# Fitting a minibinder to a HIT domain-containing protein

The surface we are looking at belongs to a HIT domain-containing protein from Verrucomicrobiae. It is made largely of loops, gathered around a tyrosine and a phenylalanine at the end of a helix, with an arginine just beyond them. A 65-residue helical minibinder covered this patch, mainly with its second helix.

Target sequence: MVFHLGMEFQLHPRLAAGGFELGQVDSCRVLLKNHASFPWILIVPEVADGIEDLHQLDERRYAEVVGLIRRVSLFVADYFRPEKLNVGCIGNMVRQMHIHVVGRNSDDPAWPSTVWAYEGKSAYAPEAIRVAAREALGLE

Starting binder: MDEAEILLKLIDYYQRKAKTKEDRRYLNKLFHKVSMIRLNGDDKEELKKIADEFIEFVEKHILNQ

The predicted pose of the binder on its target:
Amino acid sequence: MVFHLGMEFQLHPRLAAGGFELGQVDSCRVLLKNHASFPWILIVPEVADGIEDLHQLDERRYAEVVGLIRRVSLFVADYFRPEKLNVGCIGNMVRQMHIHVVGRNSDDPAWPSTVWAYEGKSAYAPEAIRVAAREALGLE
Amino acid sequence: MDEAEILLKLIDYYQRKAKTKEDRRYLNKLFHKVSMIRLNGDDKEELKKIADEFIEFVEKHILNQ
């Protein structure tokens, strides 16, 4: 048991603290980021520490992750019906690979700017979205 | 089923009956507002406001052809 500890994926503390984990699928953690003004989901592929950007994934893993980005985008579009989606892989401060999928509306507080540096929190009631996301995305 | 979930289902029902893109876009805007209220912990006062707006819109624009 002990010799497997070094192989365990660890979600970066800042990603973990910033939201609620909805579940996992395709060896990716899926989180709801805690920002009341934006429907904001993070996809965190479970990959080795040195793999920080999408081009570093092998061909099969890349296709799998990109496929999940599409499925999460469809879920956000269906669940929240935003005017637009913004999708990005940034990582300048938290280097662990994570992909943002954000619903945007022209009346949101950051429009038309990006939201990546926007600060804000609200208490969530995440139970309904957790159930819906698990069904739509096949999360465990 | 909570009040927000019921309202979302009703908005979906009448969206399929809307005859113009403008009416469907308006209903999508209401849907979005309800979905955000649900995410942030139901504000019953705001939800009722959206529900009243929805009912008025359906009566004037969907049922009143």

Every structure and every change in binding here came from computation, not experiment. In each round, a script introduced mutations into the parent, the best design up to that point. Mutated residues always belong to the binder.

## 1. Arg38→Gln

Taken on its own, Arg38→Gln was predicted to disfavor binding. The arginine had rested against the target's Ala128, whereas the shorter glutamine only grazed target Tyr79 and Ala125. Losing that packing probably explains the decline, and the starting design remained the parent.

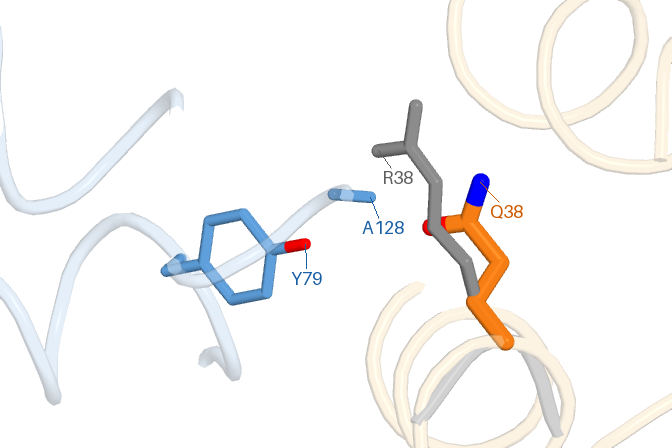
Arg38→Gln near target Tyr79 and Ala128, with the old side chain gray, the new one orange and target residues blue. In every panel, a dashed line is a polar contact in that particular model; the text follows the consensus of the predictions, so the two can differ.

## 2. Met36→Glu

Our model estimated that Met36→Glu sharply diminished binding, and it found no reliable pose. Methionine had nestled among the target's Ser37, Phe38, Pro39 and Phe80. Burying a carboxylate in such a greasy spot means stripping away its water for little return, which was the likely problem.

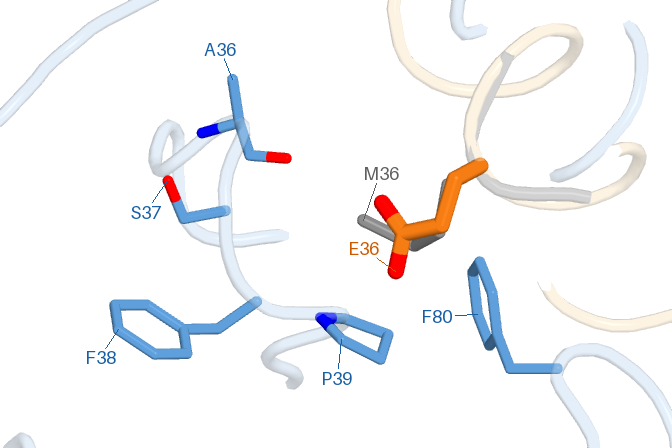
Met36→Glu, laid onto the parent's pose, with target Ser37, Phe38, Pro39 and Phe80.

## 3. Leu39→Gln and Gly41→Ala

In comparison to the parent, the binder carrying Leu39→Gln and Gly41→Ala showed a large loss of predicted affinity. Leucine had packed against target Leu32, Phe80 and Ile129. Glutamine traded the first of these for target Tyr124 and a hydrogen bond to Tyr79, but brought a polar amide into oily surroundings.

Binder position 41 hardly met the target either way, while the neighboring Asn40 lost its hold on target Ala36. Either mutation could have been responsible.

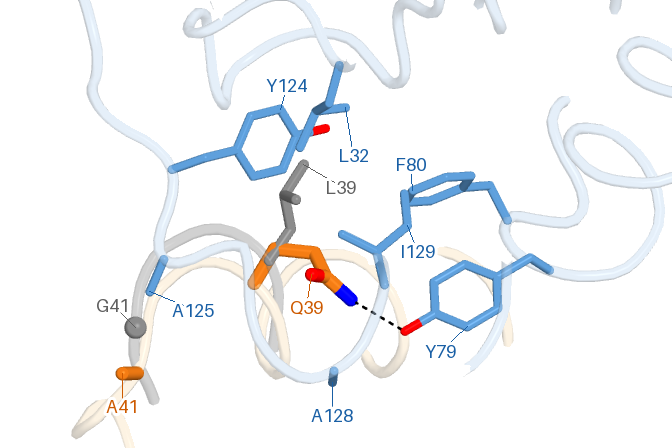
Leu39→Gln and Gly41→Ala, with target Leu32, Tyr79, Phe80, Tyr124 and Ile129.

## 4. Gln15→Tyr, His32→Trp and Ser35→Arg

Honestly, the Gln15→Tyr, His32→Trp and Ser35→Arg mutant looked like an improvement in the prediction, and it became the parent. Histidine had hydrogen-bonded to the target's Asn105 and Phe80 backbone. Tryptophan instead spread its broad ring across target Pro39, Phe80, Pro82, Gly103, Arg104 and Asn105.

Where serine had touched only target Phe80, arginine also lay along Tyr79 and hydrogen-bonded to its backbone. Tyr15, on the binder's first helix, gave up a hydrogen bond to target Arg81. The extra packing plausibly outweighed the lost bonds, though no single mutation can take the credit.

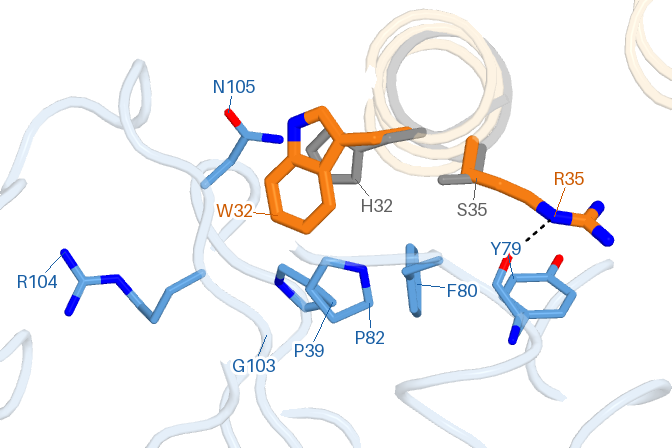
His32→Trp and Ser35→Arg, with target Pro39, Tyr79, Phe80, Pro82 and Asn105.

## 5. Phe31→Asp, Trp32→Glu and Arg35→Val

Taken together, Phe31→Asp, Trp32→Glu and Arg35→Val strongly disfavored predicted binding, leaving no trustworthy pose. They removed the phenylalanine's packing on target Arg81, the tryptophan's wide footprint and the arginine's bond to target Tyr79. Two small, water-loving acids and a valine presumably could not cover that surface.

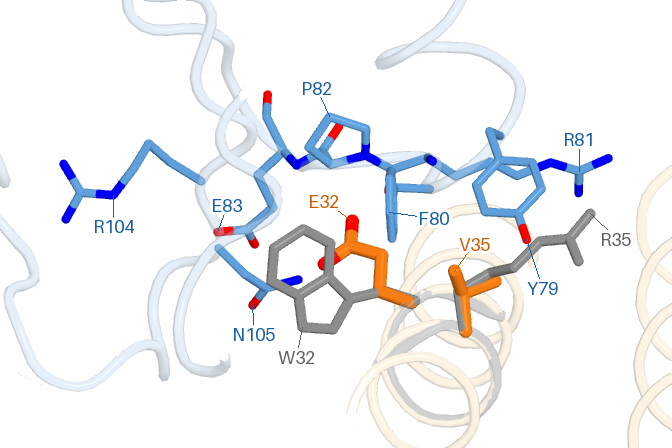
Trp32→Glu and Arg35→Val, laid onto the parent's pose, with target Tyr79, Phe80, Arg81 and Pro82.

## 6. Arg35→Val and Met36→Ile

Our model estimated that Arg35→Val with Met36→Ile greatly diminished binding. Valine kept target Phe80 but lost Tyr79, and isoleucine retained only target Pro39 of methionine's partners. Both newcomers branch close to the backbone, so the result suggests that hydrophobicity was not enough without reach and flexibility.

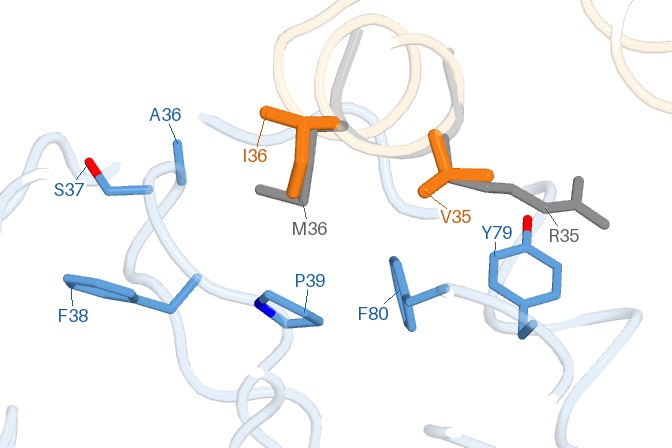
Arg35→Val and Met36→Ile, with target Ser37, Phe38, Pro39, Tyr79 and Phe80.

## 7. Arg35→Trp and Leu39→Asp

Against the parent, the binder carrying Arg35→Trp and Leu39→Asp showed a steep drop in predicted affinity, and its placement was uncertain. A rigid ring replaced the arginine that had bonded to target Tyr79, and a charge replaced the leucine beside target Phe80. Crowding and charge burial were both reasonable suspects.

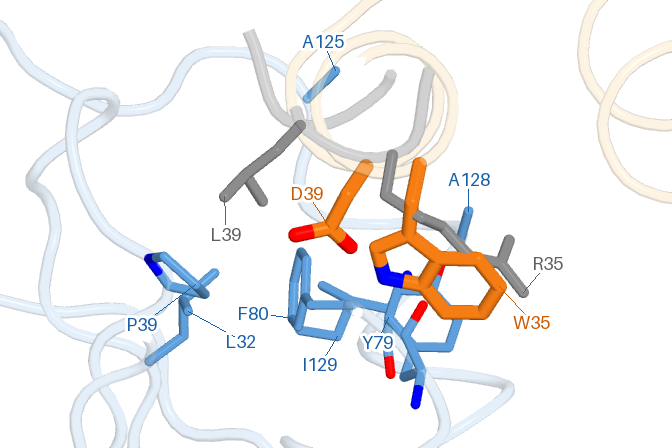
Arg35→Trp and Leu39→Asp, laid onto the parent's pose, with target Tyr79, Phe80, Ala125 and Ile129.

## 8. Asn28→Gly, Trp32→Phe and Arg35→Ala

The Asn28→Gly, Trp32→Phe and Arg35→Ala mutant looked like a step backward in the model. Glycine lost asparagine's hydrogen bond to target Arg81, and alanine let go of target Tyr79. Phenylalanine preserved much of tryptophan's packing, missing only target Gly103 and Arg104, which may have softened the fall. The binder's Arg16 also came close to the like-charged target Arg81.

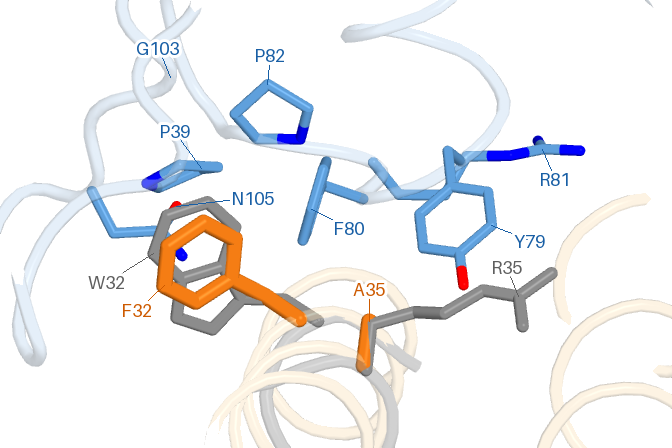
Trp32→Phe and Arg35→Ala, with target Pro39, Tyr79, Phe80, Pro82 and Gly103.

## 9. Phe31→Leu, Trp32→Glu and Met36→Ile

As a group, Phe31→Leu, Trp32→Glu and Met36→Ile heavily disfavored computed binding, and no convincing pose emerged. The tryptophan and methionine had both covered target Pro39 and Phe80, so that patch probably lost both partners at once. We cannot tell how leucine would have fared beside target Arg81 without the other mutations.

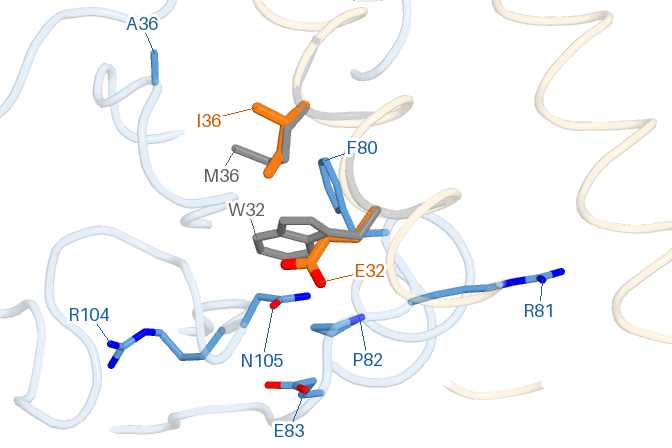
Trp32→Glu and Met36→Ile, laid onto the parent's pose, with target Ala36, Phe80, Pro82 and Asn105.

## 10. Arg38→Gln and Leu39→Ala

Our model estimated that Arg38→Gln with Leu39→Ala boosted binding, and both were carried forward. Alanine packed on target Tyr124 in place of leucine's Phe80, keeping the backbone hydrogen bond to target Ala125. Next door, the binder's Asn40 gained hydrogen bonds to target Ser122 and the Ala36 backbone. Perhaps the smaller side chain let this end of the helix settle.

Why was Arg38→Gln acceptable now, after round 1? In this parent the arginine was only skimming the target, so there may have been little left to lose.

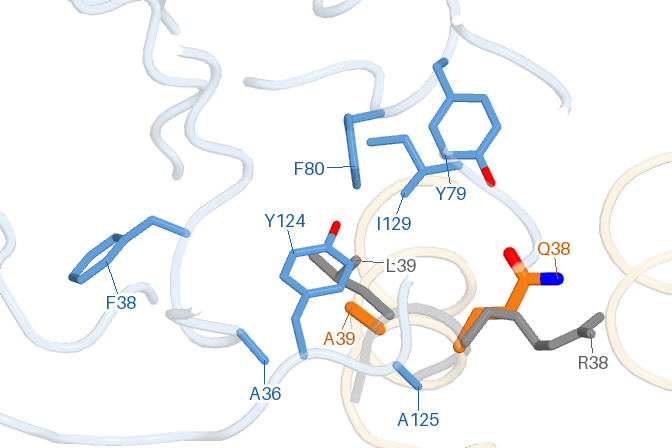
Arg38→Gln and Leu39→Ala, with target Ala36, Tyr79, Phe80, Tyr124 and Ala125.

## 11. Tyr15→Gln and Trp32→Asn

In comparison to the parent, the binder carrying Tyr15→Gln and Trp32→Asn lost a great deal of predicted affinity. Position 15 went from a faint contact to no stable one. Asparagine hydrogen-bonded to the target's Asn105 and Phe80 backbone, but tryptophan's packing vanished, as did bonds from the binder's Lys29 to target Asn105 and Ser106. The new hydrogen bonds seemed a poor substitute for the ring.

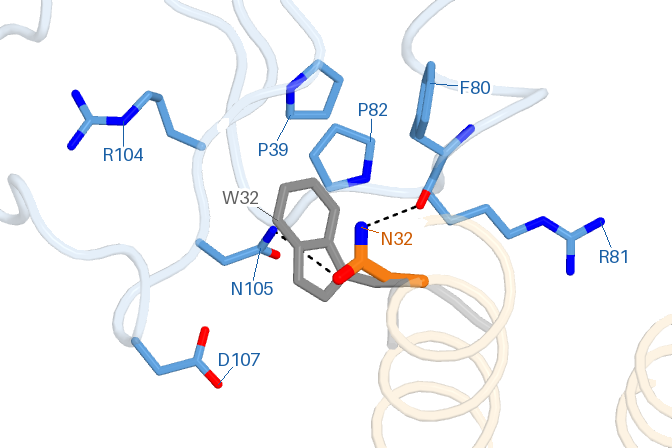
Trp32→Asn, with target Pro39, Phe80, Pro82, Arg104 and Asn105.

## 12. Phe31→Lys

Honestly, the Phe31→Lys mutant looked like a wash in the prediction, so the parent stayed. Lysine still packed on target Arg81, and added packing on Tyr79 and a hydrogen bond to the target's Asp78 backbone. Those gains may have been offset by its positive charge near that arginine, and by hydrogen bonds lost from the binder's Lys29 and Asn40.

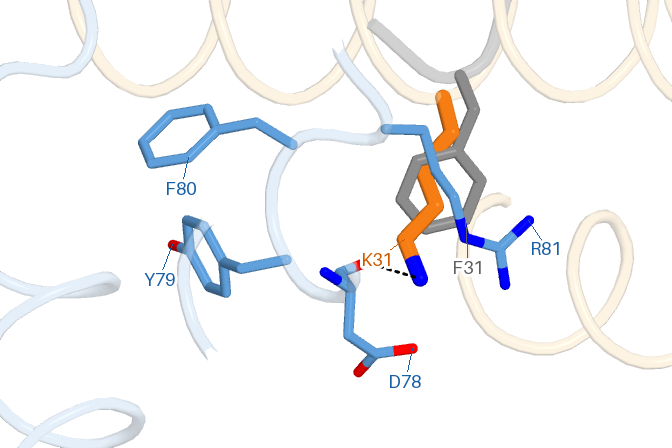
Phe31→Lys, with target Asp78, Tyr79, Phe80 and Arg81.

## 13. Lys29→Arg and Phe31→Glu

Taken together, Lys29→Arg and Phe31→Glu were predicted to disfavor binding severely, with no dependable pose. Lysine had formed a salt bridge with target Glu83 and hydrogen bonds to Asn105 and Ser106. You might expect arginine to imitate it, and glutamate to pair with target Arg81, where phenylalanine had packed. Matching charges on paper was apparently insufficient, though the culprit remained unclear.

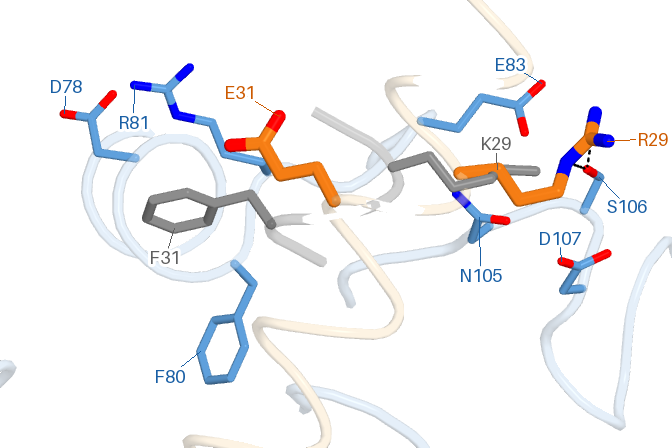
Lys29→Arg and Phe31→Glu, with target Arg81, Glu83, Asn105 and Ser106.

## 14. Phe31→Ile

Our model estimated that Phe31→Ile boosted binding, making this the new parent. Isoleucine packed on target Arg81 just as phenylalanine had, and the binder's Lys29 lost a hydrogen bond to target Ser106. The contacts did not explain the gain, although a compact aliphatic group may fit the arginine's hydrocarbon stem better.

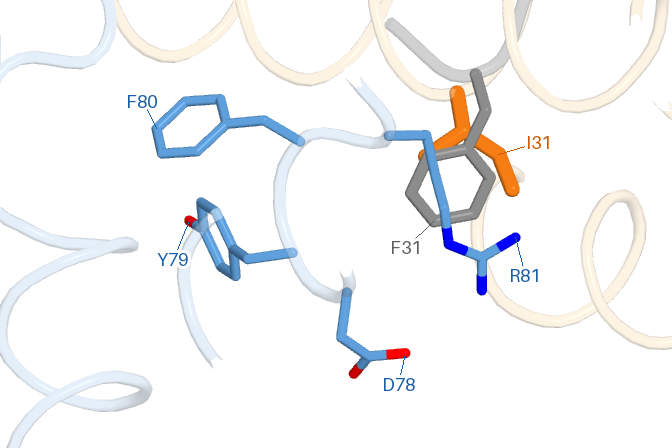
Phe31→Ile, with target Asp78, Tyr79, Phe80 and Arg81.

## 15. Lys29→His, Trp32→Asn and Ala39→Phe

Relative to the parent, the binder carrying Lys29→His, Trp32→Asn and Ala39→Phe showed a major loss of modelled affinity. Histidine dropped lysine's links to target Asn105 and Asp107, and asparagine offered just a bond to the target's Phe80 backbone.

Phenylalanine reached further than alanine, to target Leu32, His35, Ala123 and Ile129, while the binder's Asn40 lost target Ser122. Whatever the new ring contributed, it did not rescue the combination.

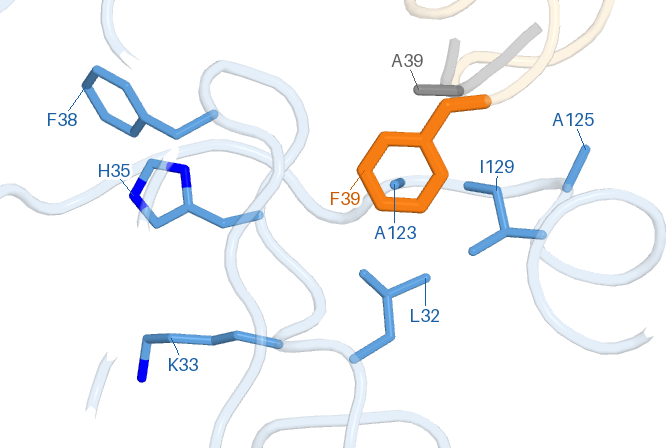
Ala39→Phe, with target Leu32, His35, Ala123, Ala125 and Ile129.

## 16. Lys17→Met, Asn40→Gln and Glu56→Asp

The Lys17→Met, Asn40→Gln and Glu56→Asp mutant looked about even with the parent in the model, and it was not kept. Binder positions 17 and 56 made no lasting contact before or after. Glutamine lost asparagine's hydrogen bonds to target Ala36 and Ser122, while the binder's Ala39 picked up packing on target Ala36. Those bonds therefore seemed dispensable, or easily compensated.

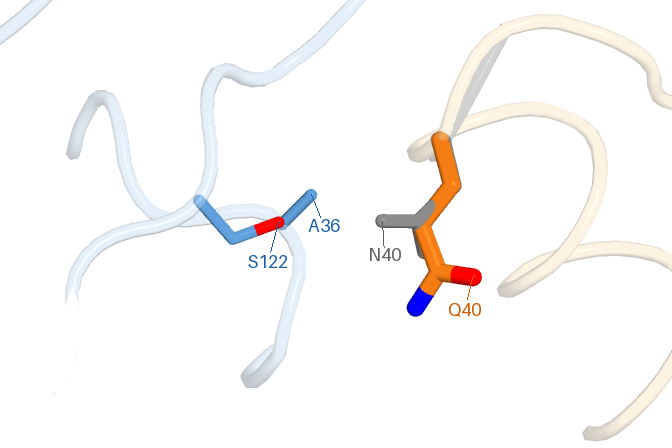
Asn40→Gln, with target Ala36 and Ser122.

## 17. Trp32→His and Ala39→Leu

As a pair, Trp32→His and Ala39→Leu disfavored predicted binding. Both restored starting residues. Histidine regained its hydrogen bonds but packed only on target Pro39 and Asn105, a fraction of tryptophan's footprint. Leucine returned to target Phe80, and the binder's Asn40 lost target Ser122. This was consistent with a preference for a large ring at 32 and a small residue at 39.

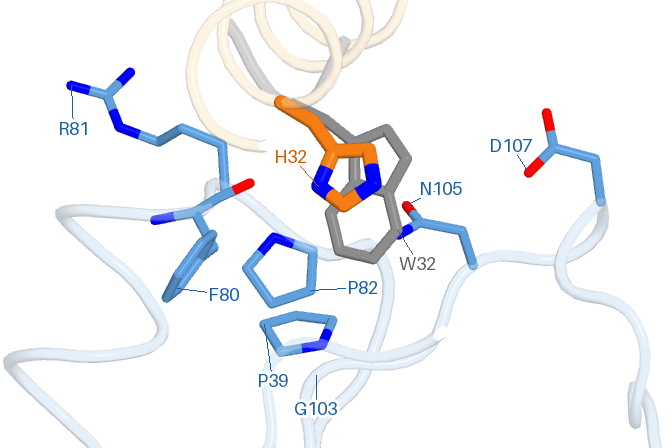
Trp32→His, with target Pro39, Phe80, Pro82, Gly103 and Asn105.

## 18. Asp12→Val, Ile31→Trp and Asn40→Arg

Our model estimated that Asp12→Val, Ile31→Trp and Asn40→Arg diminished binding substantially. Valine erased the salt bridge to target Arg81, and arginine exchanged asparagine's hydrogen bonds for packing on target Ala36. Tryptophan added target Phe80 and a bond to the Tyr79 backbone, but the binder's Arg35 lost a bond to that same tyrosine. The missing salt bridge and crowding by the ring could both have contributed.

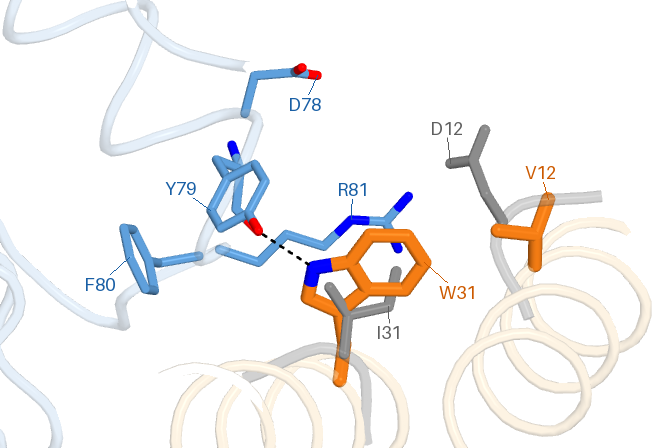
Asp12→Val and Ile31→Trp, with target Tyr79, Phe80 and Arg81.

## What this target wants from a binder

The best design came from round 14. It carried Gln15→Tyr, Phe31→Ile, His32→Trp, Ser35→Arg, Arg38→Gln and Leu39→Ala, and it was predicted to bind far better than the start, with a confidently modelled interface.

Final binder: MDEAEILLKLIDYYYRKAKTKEDRRYLNKLIWKVRMIQANGDDKEELKKIADEFIEFVEKHILNQ

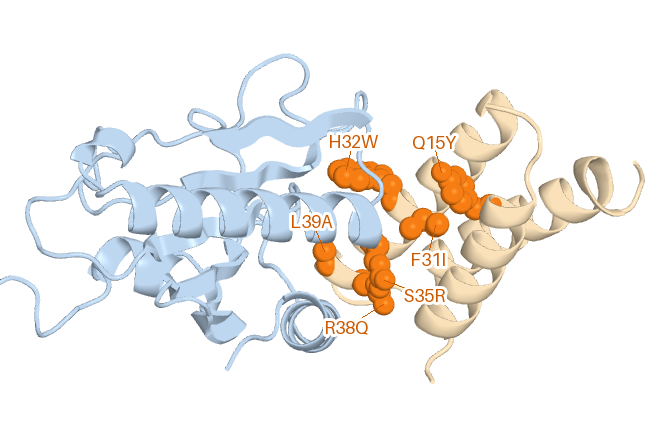
The final complex, with the target pale blue, the binder pale orange and the side chains that differ from the start as orange spheres.

The predictions favored three large side chains on the binder's second helix, converging on target Phe80. Position 32 did best with tryptophan, spanning target Pro39, Pro82 and the stretch from Gly103 to Asn105. Position 35 suited a long arginine bonded to target Tyr79, and position 36 a flexible, nonpolar methionine.

Around that core, the favored binder met target Arg81 with an Asp12 salt bridge, an Asn28 hydrogen bond and compact packing from Ile31. Its Lys29 reached target Asn105 and Asp107. At the helix's far end, a small Ala39 sat against target Tyr124 and bonded backbone to backbone with Ala125, while the binder's Asn40 appeared more negotiable.

The predictions argued against acids at binder positions 31, 32, 36 and 39, smaller residues at 32, and short branched ones at 35 and 36. Most of those warnings came from combined mutations, so hold them more loosely than the two lessons tested singly: keep glutamate out of position 36, and prefer isoleucine to phenylalanine at 31.